User: The target is a phosphoheptose isomerase from Planctomycetota, and the site is a mostly helical patch with adjoining loops. The binder is a 64-residue minibinder.

Target sequence: MEDLISKLIAEHRAALDRMDAARRGELREAAKLLSDCFKAGGAVYICGNGGSAADAQHIAGELTGRYLRERRALNCIALTVNTSNLTAIGNDYDFERVFARQVEAHGRRGDVLWAISTSGKSANVLRAIEAAKKLGMMVLGFAGATGGPMAALCDVCYRAPCETTYGIQQLHELGYHVVCDLVERAAEE

Starting binder: SERERRFAKFSELFDAFLERAEEVGGEEAVRYFEARIEAYGEDLHEVEYRFLASARKLRAYEAS

Backbone model:
């Protein structure tokens, strides 16, 4: 029993130690990308599956609501929360298109797609990236250590330095709260 | 239309990248696309340019 809990805590500690200058730079660039988008009057759309779908709506709450500071509302929308969109698109087309079709409907040049995929291989996330690029949107990625094919498709990609899904998501939560803090501070200016 | 032709070309490029990345991994697929980037030159539409620029940008970032 001590072995498992102590092991998992030690794994998390080791993952934090791998947050080097490059990973920190990725978070800084992510915040700049979003801040520039918001300053230009653009919107940020977020997608991901499973735990990353929860992350998408968590992030949207931090930015449209607020995280730590009083400031103007920021236009950030999770593509993971409208069950009619998810079920209708999934049923009438396929599940690969559940995010891409929403991007096609809402995205405009200058907006940002925030794509979250721990494997970097999630088909519906990759299709959203394709749609975003066709519209002239920028792409922010959150992925795992390898980044998968997704990392090469992003304008900025934070590659959490973990291999397991749960470890990646732990560092994604750290990462997007860092990004939200930086973006919120930039919005005061 | 010209827009439709460009988007079809972009989708073909996008699908080829995904297929290659599944076979050999993202980093090797990027190298594969660098050769294709040279083939397109400066006549690319903004959408196609942004796709290729992202691949080049990631490679430059990882090298630093």

How do they meet?

Model: The binder's first helix lies along target L126 to K134, and its third reaches target A151 to D155. All structures and effects here come from a structural model, so they are plausible predictions that no measurement has verified.

User: What happens with F to D at position 7 of the binder?

Model: The design is predicted to bind about as well as the start, which remains the running best. In the first helix, both the ring and the small acid rest against target K134, so this contact does not seem to need an aromatic group.

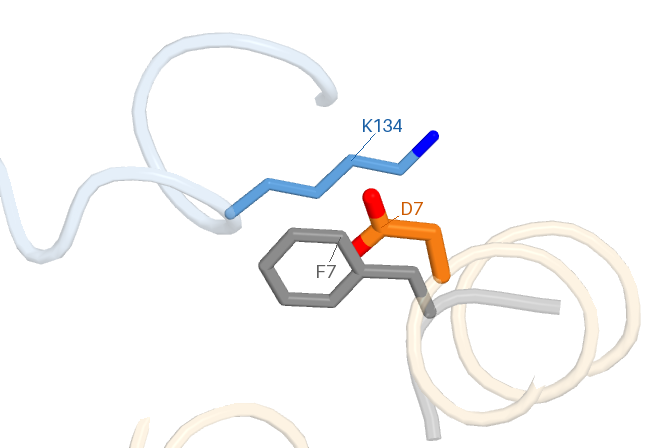
F to D at position 7 beside target K134, with the old side chain gray, the new one orange and the target blue. Throughout, dashed lines are the polar contacts of just the one model drawn; some don't hold up in repeat predictions, and the text doesn't count them.

User: And E to D at position 48 with S to A at position 54?

Model: This design is predicted to bind far better and becomes the running best. Both positions are in the third helix, where 48 makes no lasting target contact. S54 hydrogen-bonds to target K133 and D155, whereas A54 only grazes target A152 and L153.

The binder shifts: its K57 gains target A152 and a hydrogen bond to the C154 backbone, and its Y61 reaches target A151. Binder A21 leaves target P149, and binder R50 loses its bonds to target M137 and D155. The new seating may explain the gain, but neither substitution can be credited alone.

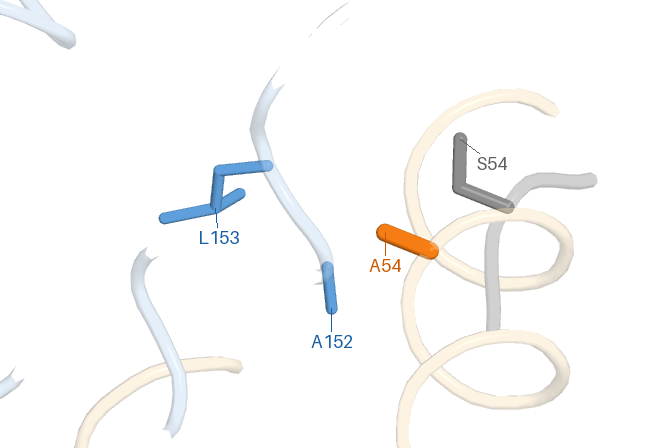
S to A at position 54 near target A152 and L153, with the old binder laid onto the new pose.

User: What about F to I at position 14?

Model: It is predicted to bind far worse and is set aside. F14, in the first helix, nestles against target L126, E130 and L153; with isoleucine, the binder has no reliable placement. A branched side chain probably cannot fill the space like a flat ring, however hydrophobic it is.

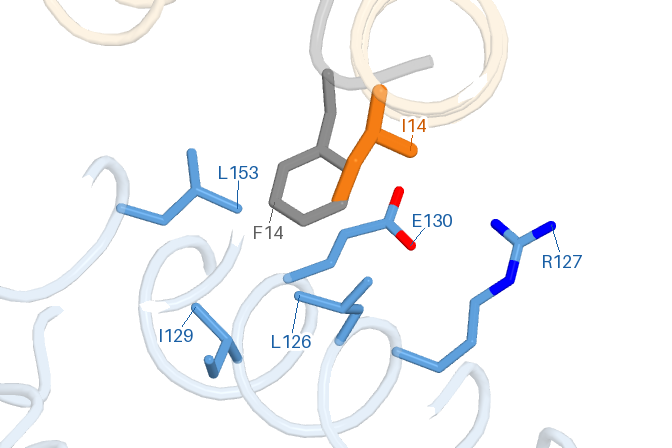
F to I at position 14 among target L126, R127, I129, E130 and L153.

User: What does F to D at position 7 do on the current running best?

Model: Now the design is predicted to bind better, so D7 is carried forward. The contact is again with target K134, before and after. An acid may suit that lysine, but the contacts do not explain why it helps only in this background.

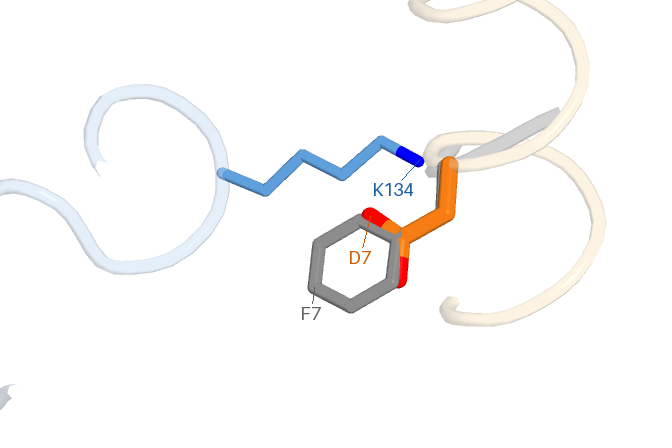
F to D at position 7 next to target K134.

User: How about D to Q at position 7, F to R at position 17 and S to D at position 64?

Model: Predicted binding is far worse, and the running best stands. In it, D7 meets target K134, F17 covers target P149 and L153, and the terminal S64 brushes target R159. The variant cannot be placed with confidence. Putting charged arginine on a nonpolar patch is a plausible cause, though it is not isolated.

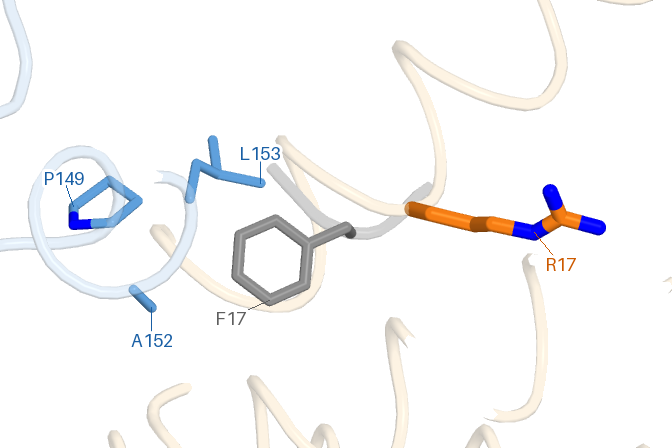
F to R at position 17 near target P149, A152 and L153, with the variant laid onto the earlier pose.

User: And D to W at position 7, F to Y at position 14 and Y to E at position 61?

Model: Together they are predicted to bind far worse, and none is kept. No dependable arrangement emerges. Tyrosine's hydroxyl may fit poorly by target L126 and L153, glutamate removes the ring lying against target A151 and R159, and tryptophan adds bulk by target K134. Any of these could contribute.

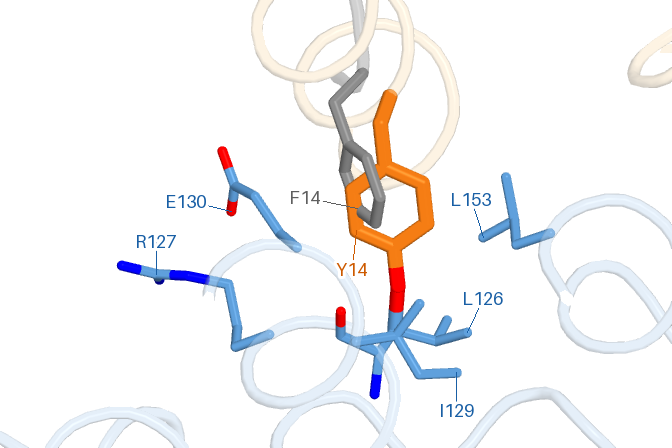
F to Y at position 14 with target L126, R127, I129, E130 and L153.

User: What about V to G at position 24?

Model: The design is predicted to bind better and takes over as the running best. Neither residue at this loop position holds a contact with the target, so contacts offer no explanation. Glycine might ease the turn after the first helix.

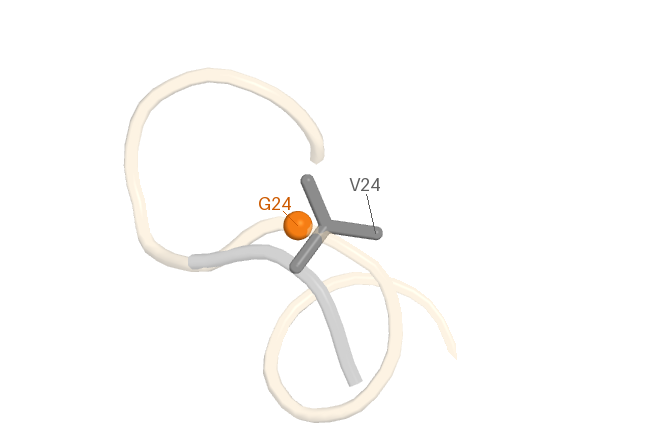
V to G at position 24, with no target residue near enough to draw.

User: And A to E at position 16?

Model: Predicted binding is essentially unchanged, so A16 stays. Although it is in the first helix, this position does not steadily engage the target with either side chain, which may be why the charge is tolerated.

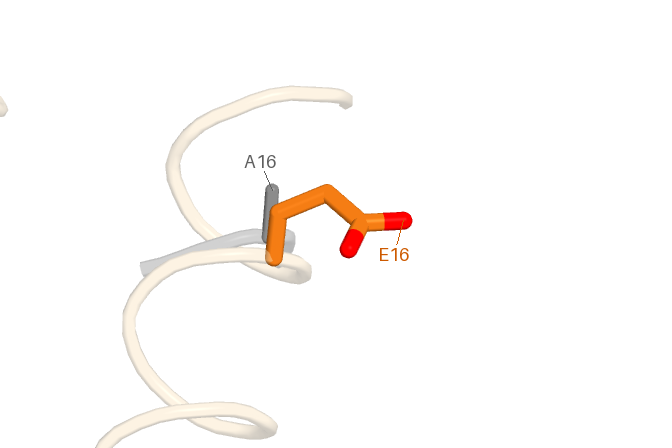
A to E at position 16, with no target residue close enough to show.

User: What does F to Q at position 14 do?

Model: That design is predicted to bind worse, and F14 remains. Glutamine still touches target E130 and hydrogen-bonds to the L126 backbone, but loses the ring's packing against target L126 and L153. The polar bond apparently does not repay the lost nonpolar contact.

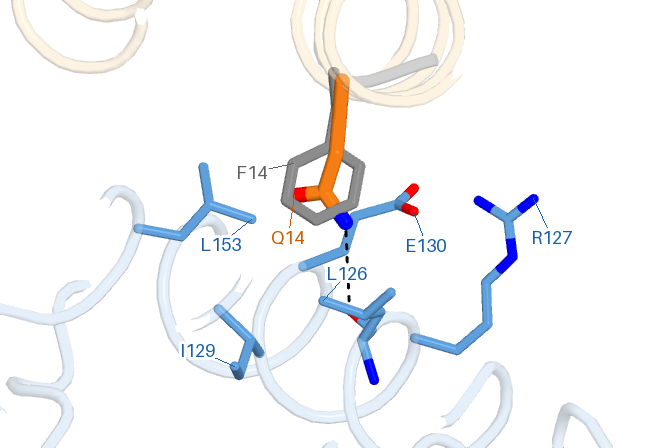
F to Q at position 14 amid target L126, R127, I129, E130 and L153.

User: How about D to N at position 7 with F to R at position 14?

Model: The pair is predicted to bind far worse and is dropped. N7 stays against target K134. R14 forms a salt bridge with target E130, but abandons the leucines and brings its positive charge near target R127. Binder D15 also loses its salt bridge to R127. The contacts point toward position 14, without excluding a cost at 7.

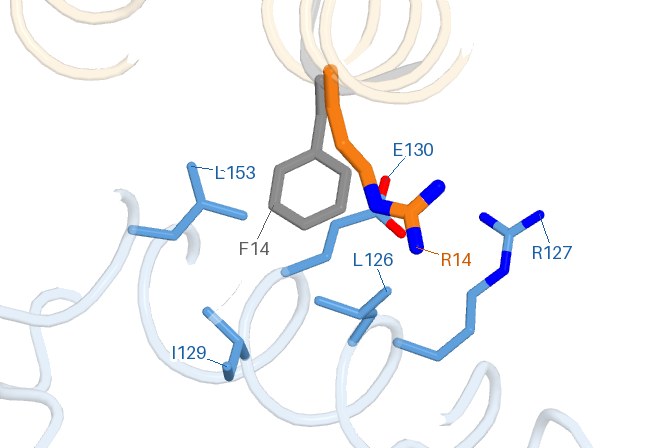
F to R at position 14 alongside target L126, R127, I129, E130 and L153.

User: And D to W at position 15, K to W at position 57 and S to W at position 64?

Model: This design is predicted to bind worse, leaving the running best in place. W15 spreads over target L126, R127 and E130 and hydrogen-bonds to E130, but gives up the R127 salt bridge. W57 lies against target A151 and A152 without lysine's bond to the C154 backbone, and W64 finds no stable partner.

Elsewhere, binder F14, F17 and L18 gain packing while binder F10 and Y61 lose some. The added bulk seems not to make up for what is lost.

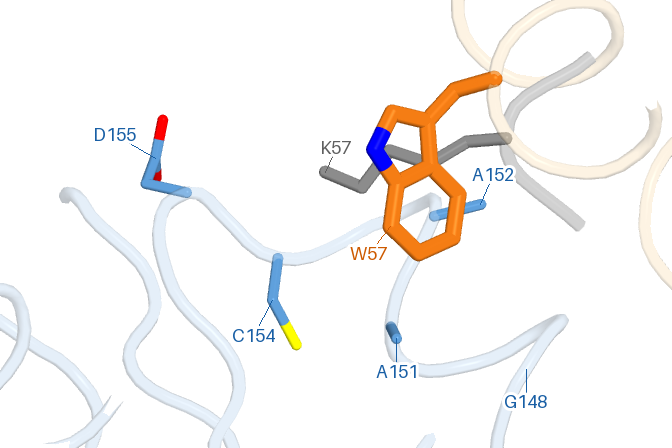
K to W at position 57 near target G148, A151, A152, C154 and D155.

User: What about L to A at position 44, V to F at position 47 and A to S at position 54?

Model: The combination is predicted to bind better and becomes the running best. Position 44, in a loop, and 47, in the third helix, have no persistent target contact before or after. Serine replaces alanine's light touch with a hydrogen bond to the target A152 backbone, a different partner from those it has at the start. That bond may help, though its share is unknown, and it cautions against reading the earlier gain as a preference for alanine.

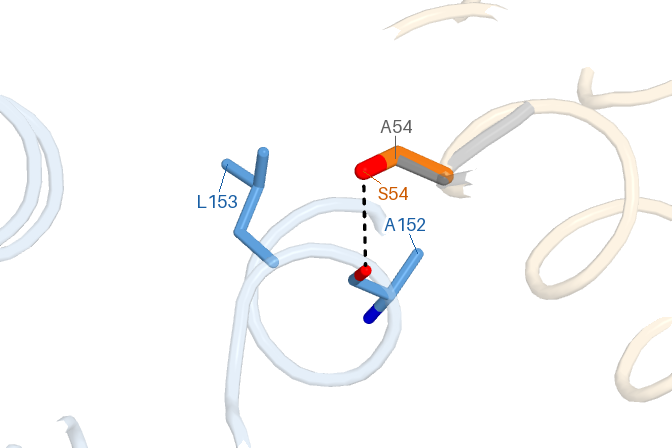
A to S at position 54 beside target A152 and L153.

User: And F to K at position 10, F to K at position 14 and D to Q at position 15?

Model: The result is predicted to bind far worse and is discarded. It has no trustworthy bound position. It removes the F10 ring from target E130, K133 and K134, the F14 ring from the target leucines, and the charge pairing with target R127. The new lysines may also be repelled by this basic stretch.

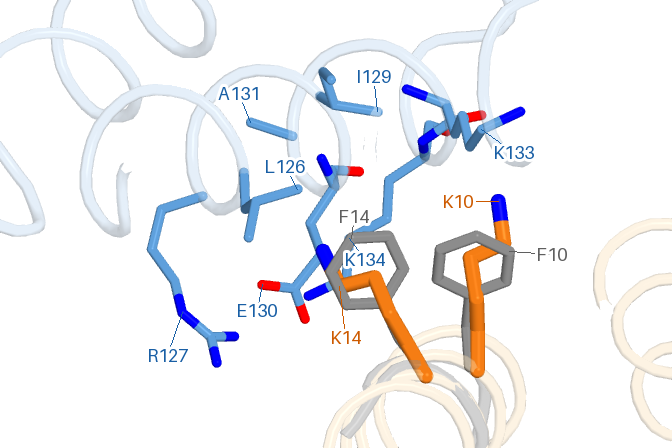
F to K at positions 10 and 14 near target L126, R127, E130, K133 and K134, with the variant laid onto the earlier pose.

User: What does R to I at position 31 do?

Model: The design is predicted to bind about the same, so R31 is retained. This second-helix position makes no sustained target contact either way. Binder R50 no longer sits close to the like charge of target K133, with no evident benefit.

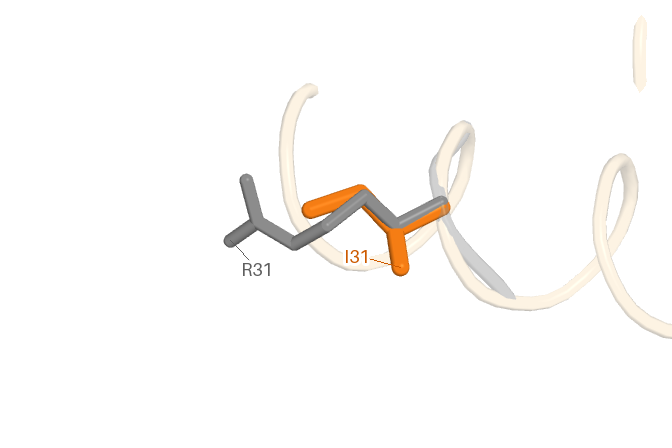
R to I at position 31, with no target residue within drawing range.

User: And D to E at position 15 with K to L at position 57?

Model: Binding is predicted to be worse, and neither is carried forward. E15 keeps the salt bridge to target R127 and avoids the close approach to acidic target E130. L57 still contacts target A152 but cannot hydrogen-bond to the C154 backbone. That loss is a reasonable suspect, since W57 shares it, but both designs also alter position 15.

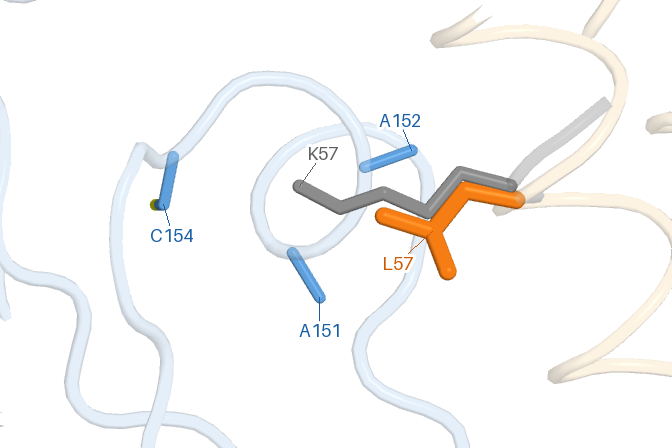
K to L at position 57 by target A151, A152 and C154.

User: Which design is best overall, and what does this target want?

Model: The best carries D7, G24, A44, F47 and D48, with serine restored at 54. It is predicted to bind far better than the start, with a confidently modelled interface.

Its sequence: SERERRDAKFSELFDAFLERAEEGGGEEAVRYFEARIEAYGEDAHEFDYRFLASARKLRAYEAS

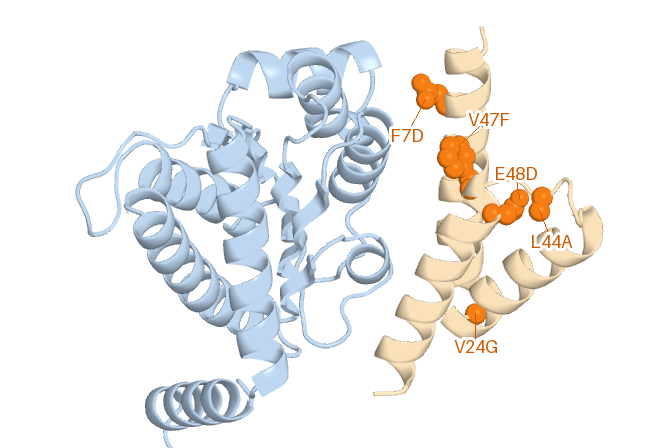
The final complex, with the target pale blue, the binder pale orange and side chains differing from the start as orange spheres.

The predictions favor a nonpolar binder face: F14, F17, L18 and F51 over target L126, P149 and L153, flanked by binder F10 against target E130, K133 and K134, and binder Y61 against target A151 and R159. Phenylalanine at 14 has the clearest support, since every design replacing it is predicted to bind worse.

Around that face they favor polar partners: binder D7 by target K134, S11 bonded to target E130 and K134, D15 paired with target R127, and S54 and K57 bonded to the target backbone. Of these, only D7 is supported by a substitution made alone. Away from the interface, they favor glycine at binder position 24. They disfavor designs that put charge or polarity on the nonpolar face, or trade its surrounding polar bonds for hydrophobic bulk.